# Editing a minibinder against a C39 peptidase

Our target is a C39 family peptidase from Pseudomonadota, possibly a single domain of it.

Target sequence: MGLNLEGKEPTCGHNSCAMVLDTLGKPVNVESLIATLKPTQEGILSKEVSNLLSKNNVENLFLNGRTINDISRYTDKGTPVIVRITDSKNPKEFSHFVVVDGITERAGQKVVAIRDPHGKSYFSPLETFKNAFTGEAIIPRNFK

Starting binder: NEDDNDDDSLDELEKLMEKYRNNPFLKRLLEKVMSMSFKEFKKIFSDKEAKELDYYQRKGKFKKAFSIAEKHRKEVMQ

Backbone model:
Amino acid sequence: MGLNLEGKEPTCGHNSCAMVLDTLGKPVNVESLIATLKPTQEGILSKEVSNLLSKNNVENLFLNGRTINDISRYTDKGTPVIVRITDSKNPKEFSHFVVVDGITERAGQKVVAIRDPHGKSYFSPLETFKNAFTGEAIIPRNFK
Amino acid sequence: NEDDNDDDSLDELEKLMEKYRNNPFLKRLLEKVMSMSFKEFKKIFSDKEAKELDYYQRKGKFKKAFSIAEKHRKEVMQ
């Protein structure tokens, strides 16, 4: 099973933030996040996802140019990471945020563990994820 | 494709953030450079510098990227 690349979801950034905040013991209602920063039809920006975490007491960095190997260095320490993914064929028509929990193996294949705001947790084949990952990552910090 | 990652890139970033913790302008400049896309680099820097910044950003060589960007601090921070 690959990534869920269907449609635009204007609140996927908010929902990704909510999932991370819950994981980090600072749960908030997603409607509160939406009230803090109302999305357009295109959703919100990666920097705005970063700002939402900051406003809810989770220090973080927004970094561009990351690889999945970079992401694994954070997730190996127990830090969930929000990433932006696209449809590589239609990057302007699809943009989505998901939470990466780590890289593991299933049936001898490397996979990425994903919590998707569309309500699904799944494992993406590593190469499928690499093709969709924009390199944009929002990384909680001070969890050492 | 990720085998060439600098093993200490996370540590380098944290050291830079600590170095500038009491200089809000330079800290914001560092954060900006780390988040910019190649298209954004090309709007501010020469083609050569934009390619260097993009390369250093992707490799996690943040000190080198910051050094280039600091030469144009006003334009970056607009």

Every structure and binding outcome here is a computational prediction, and none has been measured.

## Trial 1: D6L and R58L

Relative to the parent, our best design so far, D6L with R58L seems to strongly disfavor complex formation in the prediction. Binder D6 makes a backbone hydrogen bond to target R73, while binder R58 grazes target G65, R66 and D70. With leucines replacing both charges, no reliable placement emerges, and we cannot separate the two effects.

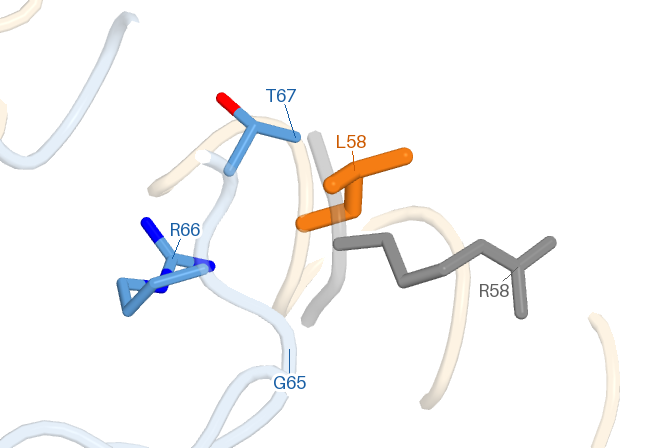
R58L near target G65, R66 and T67, with the old side chain gray, the new one orange and target residues blue. Dashes in these pictures mark polar contacts in a single prediction; the description keeps to bonds found in a majority of the models.

## Trial 2: L10I and M36E

All told, the L10I, M36E variant is predicted to bind far more weakly. L10, in the binder's first helix, rests against target Y74, and loop residue M36 brushes target N64. Afterward the docking is uncertain. Isoleucine's branching could strain the helix, or the new charge could be unwelcome.

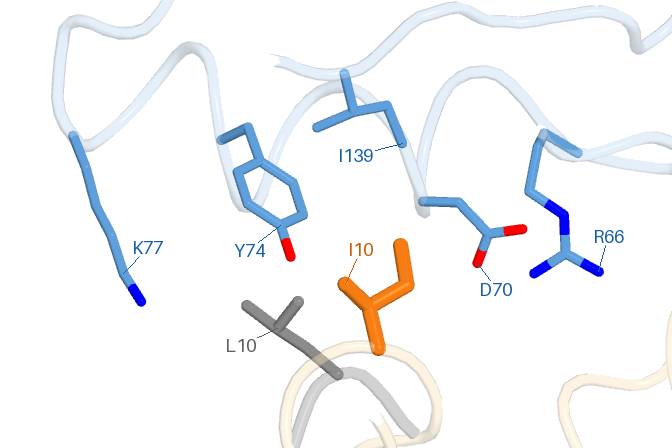
L10I with target R66, D70, Y74, K77 and I139.

## Trial 3: L10A and S37A

We can label L10A with S37A roughly neutral for predicted affinity. Alanine 10 still meets target Y74, and position 37 stays at the edge of target N64. The salt bridge to target R73 passes from binder D7 to D8, perhaps cushioning the change. We keep the parent.

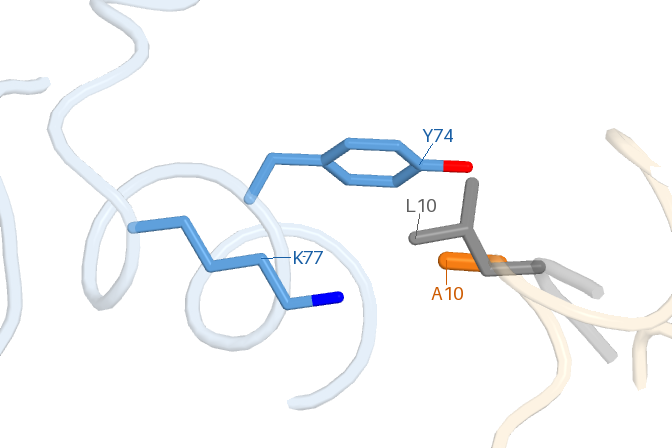
L10A beside target Y74 and K77.

## Trial 4: L13E

Now we make one edit, L13E, and the predicted outcome is a steep decline. In the parent, this first-helix leucine nestles against target L61 and L63. The variant has no dependable bound position, plausibly because a carboxylate gives up water there and finds no charged partner.

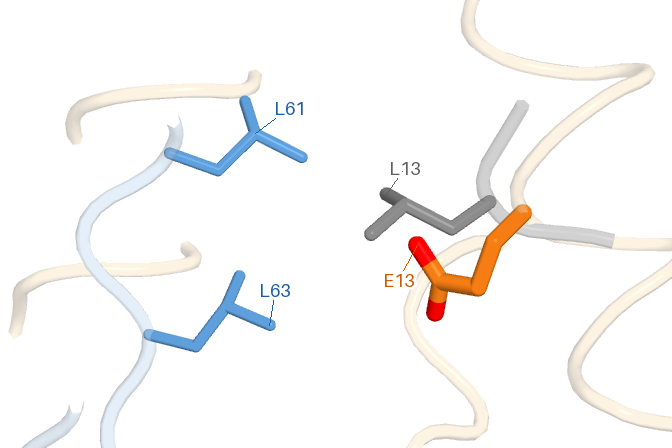
L13E, laid onto the parent's pose, with target L61 and L63.

## Trial 5: E2D and Q57M

Against the parent, E2D with Q57M is predicted to disfavor the complex. Position 2 has no lasting target contact either way. In the binder's fourth helix, methionine keeps Q57's backbone hydrogen bond to target R66 but loses its packing against target N64. That is the likelier cause, though the edits come together.

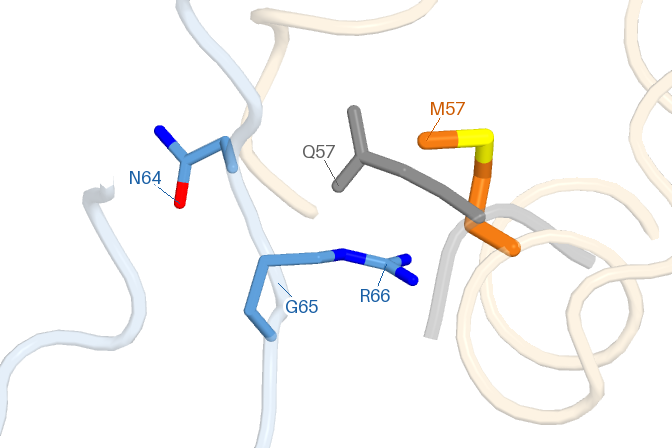
Q57M beside target N64, G65 and R66.

## Trial 6: S35L and F62L

Overall, the S35L, F62L variant is expected to bind much more weakly. S35, in the binder's second helix, sits against target F62 and makes a backbone hydrogen bond to target N64. The binder's own F62 leans on target R66. The variant docks unconvincingly, perhaps from crowding at 35 or from losing an aromatic face that suits arginine.

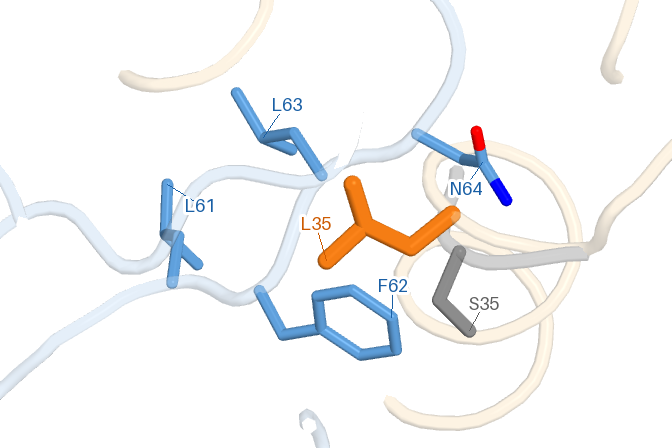
S35L, laid onto the parent's pose, with target L61, F62, L63 and N64.

## Trial 7: M17L and M34I

Our label for M17L with M34I is affinity-enhancing, as modelled. Leucine 17 keeps the contact with target L61. Isoleucine 34 keeps both the packing on target L63 and the backbone-to-backbone hydrogen bond with target N64. Binder L13 actually loses touch with L61, so the contacts don't explain the gain, though less flexible side chains may settle more easily. Both edits enter the new parent.

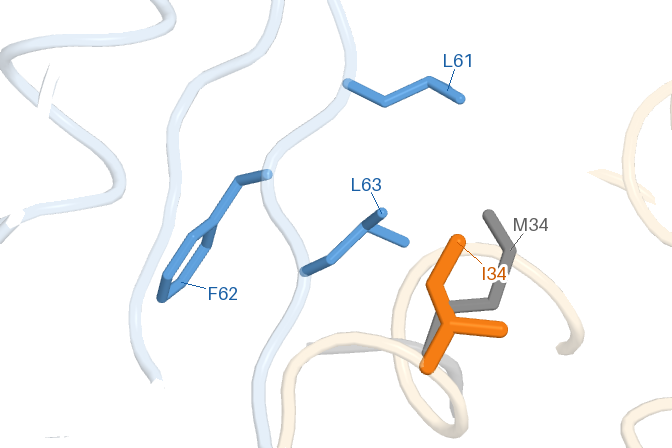
M34I against target L61, F62 and L63.

## Trial 8: G60R

Next comes G60R, and computed binding falls sharply. This binder loop glycine lies just within reach of target R66, and with arginine the complex is no longer well defined. A second positive charge could repel R66, or the loop may need glycine's backbone freedom.

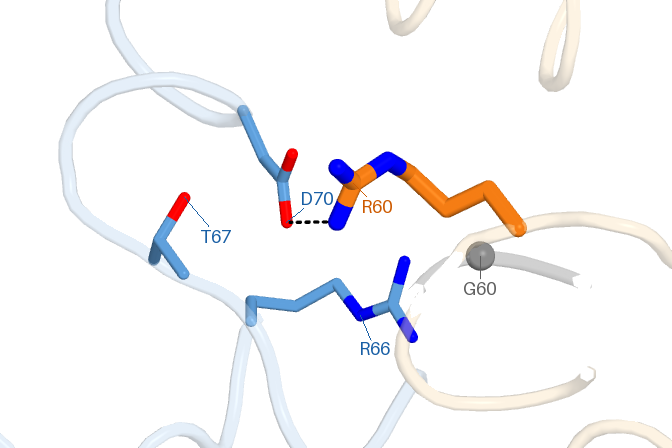
G60R near target R66, T67 and D70.

## Trial 9: E14P

Compared with the parent, E14P appears to weigh heavily against the predicted complex. Binder E14 forms a salt bridge with target R141, and the proline variant finds no trustworthy placement. Proline removes the charge and also tends to break helices, so the damage may go beyond one ion pair.

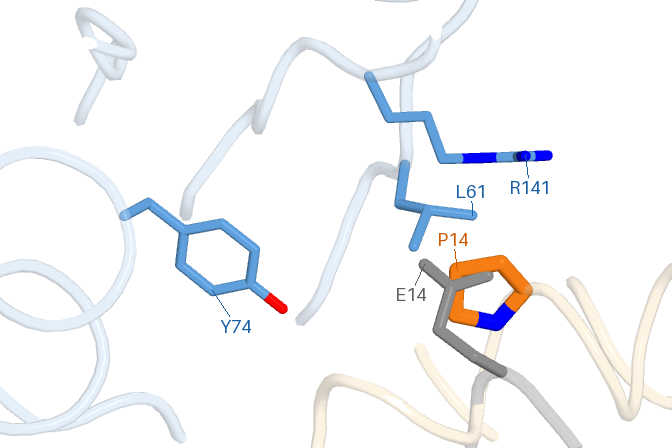
E14P with target L61, Y74 and R141.

## Trial 10: I34V and S37N

On balance, the I34V, S37N variant is predicted to bind about as well as the parent. The smaller valine preserves the packing on target L63 and the backbone bond to target N64, while asparagine 37 only skims N64. Both positions seem to allow some latitude, but neither edit is kept.

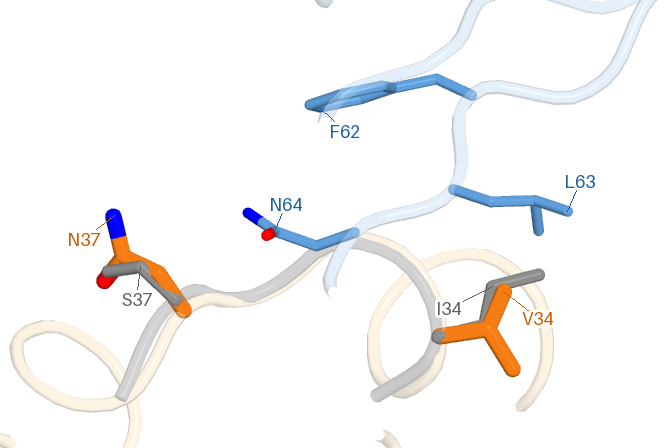
I34V and S37N beside target F62, L63 and N64.

## Trial 11: M36L and R58A

We mark M36L with R58A as strongly reducing predicted affinity. Binder M36 only brushes target N64, and R58 lightly meets target G65 and R66, yet the variant cannot be placed with confidence. Such faint contacts don't account for this, but notice that both trials replacing R58 have fared badly.

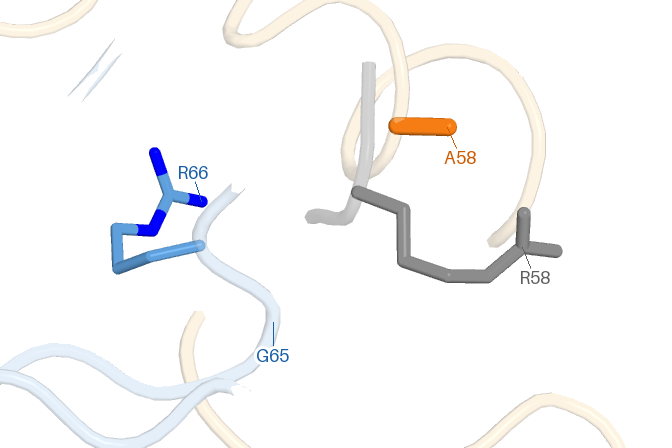
R58A near target G65 and R66.

## Trial 12: N1Y and M36N

Here we introduce N1Y and M36N, and the modelled result is a large decline. The binder's first residue has no persistent target contact, and M36 hardly reaches target N64, but the binding arrangement becomes doubtful. Methionine might support the binder's own loop, although we cannot clear N1Y.

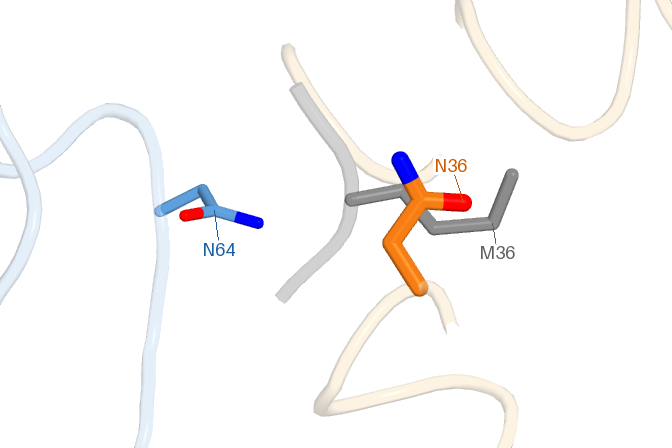
M36N beside target N64.

## Trial 13: E14V and R58H

Relative to the parent, E14V with R58H seems to disfavor the modelled complex. Valine 14 gives up the salt bridge and only grazes target R141, while histidine 58 remains peripheral, near target G65, R66 and T67. The binder shifts, pulling its L10 off target R73, its L17 off target L61 and its F62 off target R66. Either edit could be responsible.

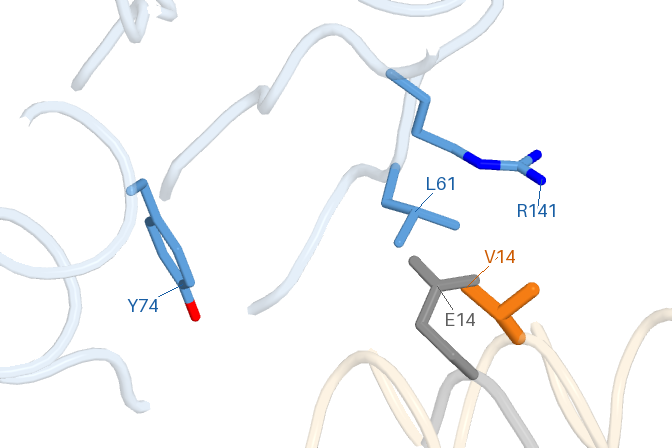
E14V with target L61, Y74 and R141.

## Trial 14: L13A and M36Y

Taken together, L13A and M36Y give a variant predicted to bind more weakly. Where leucine pressed against target L63, alanine scarcely reaches L61 or L63, and binder L10 loses target R73. Tyrosine 36 gains a backbone hydrogen bond to target N64, and binder E14 gains packing on target L61 and R141, but these apparently don't make up for the lost hydrophobic contact.

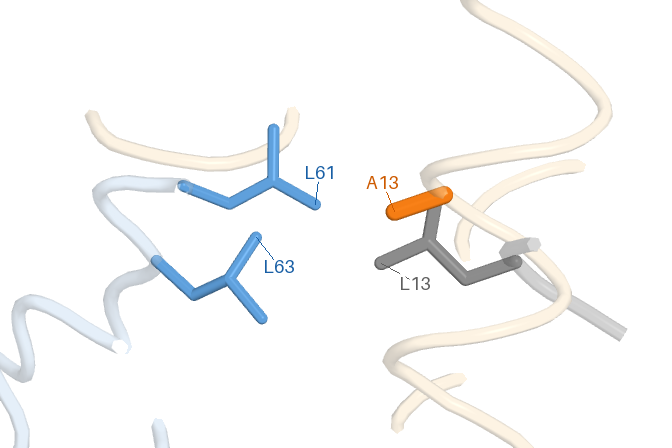
L13A opposite target L61 and L63.

## Trial 15: R58L

The label for R58L alone is strongly affinity-reducing in the prediction. The arginine only skirts target G65 and R66, yet leucine leaves the binder without a credible docking position. So this edit is harmful by itself. The contacts don't tell us why, though arginine may help hold the binder's shape.

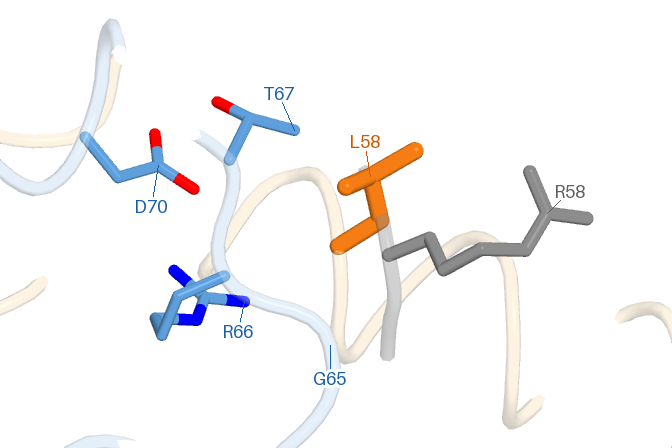
R58L with target G65, R66, T67 and D70.

## Trial 16: D7F and S35L

We change the binder with D7F and S35L, and predicted binding drops steeply. Binder D7 lies against target R73 with a backbone hydrogen bond, and S35 fits beside target F62 and N64. Again a variant carrying S35L has no settled placement. That suggests little room at 35, though the edit has never appeared alone.

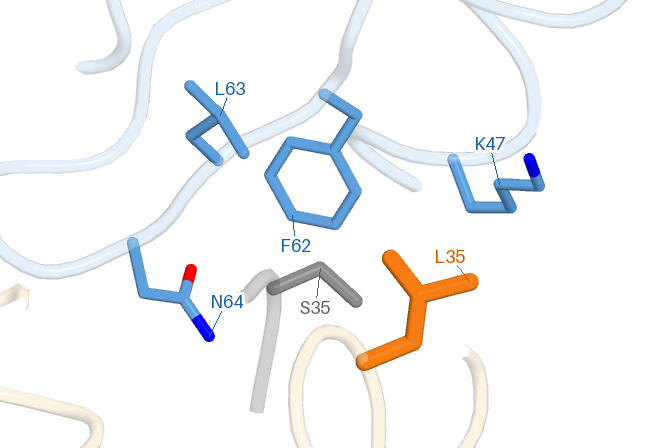
S35L among target K47, F62, L63 and N64.

## Trial 17: D7Q and M36Y

Against the parent, D7Q with M36Y seems to leave predicted complex formation largely unaffected. Glutamine 7 retains only a glancing contact with target R73, and tyrosine 36, like methionine, just brushes target N64. Tyrosine thus looks tolerable, which points toward L13A as the problem in trial 14. The parent stays.

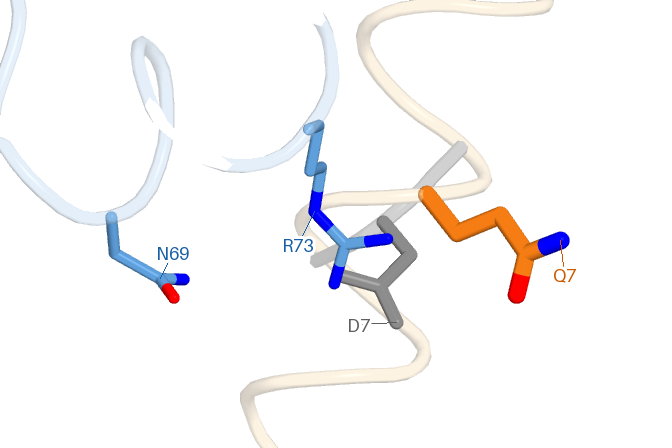
D7Q near target N69 and R73.

## Trial 18: L10M

All told, the L10M variant is predicted to bind more strongly. Leucine contacts target R73 and Y74, and methionine keeps both while adding D70 on the same target helix. Its longer, unbranched chain probably follows that surface better. Since alanine was tolerated earlier, the extra reach looks like a bonus rather than a requirement. We carry L10M forward.

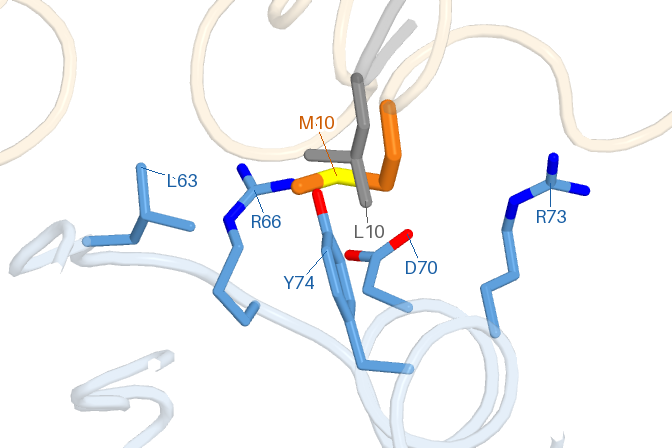
L10M with target L63, R66, D70, R73 and Y74.

## Trial 19: L26K and E70F

We label L26K with E70F affinity-enhancing, as computed. Neither binder position, in the second and fifth helices respectively, makes sustained target contact before or after, so the contacts offer no explanation. The pair might act through the binder's fold or its more positive charge. Both edits are kept.

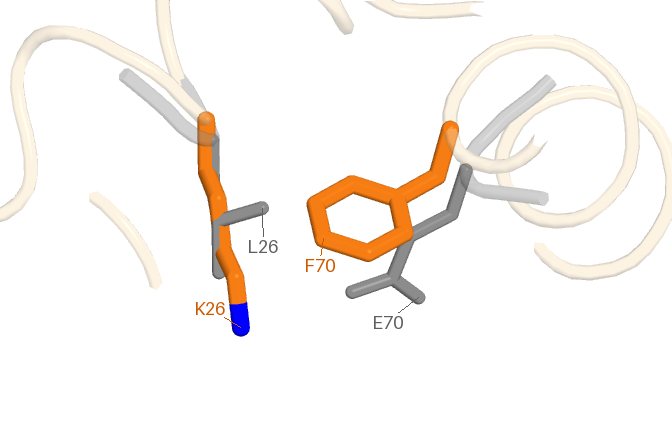
L26K and E70F, with no target residue close enough to draw.

## What this target wants

The best design carries L10M, M17L, L26K, M34I and E70F. It is predicted to bind far better than the start, with a confidently modelled interface.

Final binder: NEDDNDDDSMDELEKLLEKYRNNPFKKRLLEKVISMSFKEFKKIFSDKEAKELDYYQRKGKFKKAFSIAFKHRKEVMQ

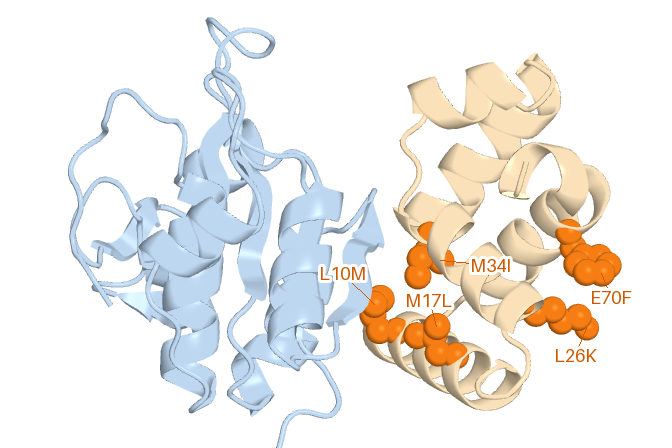
The whole final complex, with the target pale blue, the binder pale orange and side chains that differ from the start as orange spheres.

The predictions favor hydrophobic side chains along the target's strand: leucine at binder position 17 against L61, and isoleucine or valine at 34 against L63. They also favor keeping L13, although it is not among the final model's main contacts. Binder I34, the small S35 and the polar Q57 supply backbone hydrogen bonds to target N64 and R66, and the binder's aromatic F62 rests on R66.

On the target's helix, they favor methionine at binder position 10, spanning D70, R73 and Y74. Acidic residues flank it in the final model: binder D11 pairs with target R73, and E14 pairs with target R141 while hydrogen bonding to Y74. Binder D6 remains near the like charge of target D70.

The predictions argue against a negative charge at 13, proline at 14, and replacing R58 or G60 with the residues tried. Less directly, they warn against shrinking 13, adding bulk at 35, and replacing M36 with anything tested except tyrosine. Even residues that hardly meet this target can matter greatly to the modelled complex.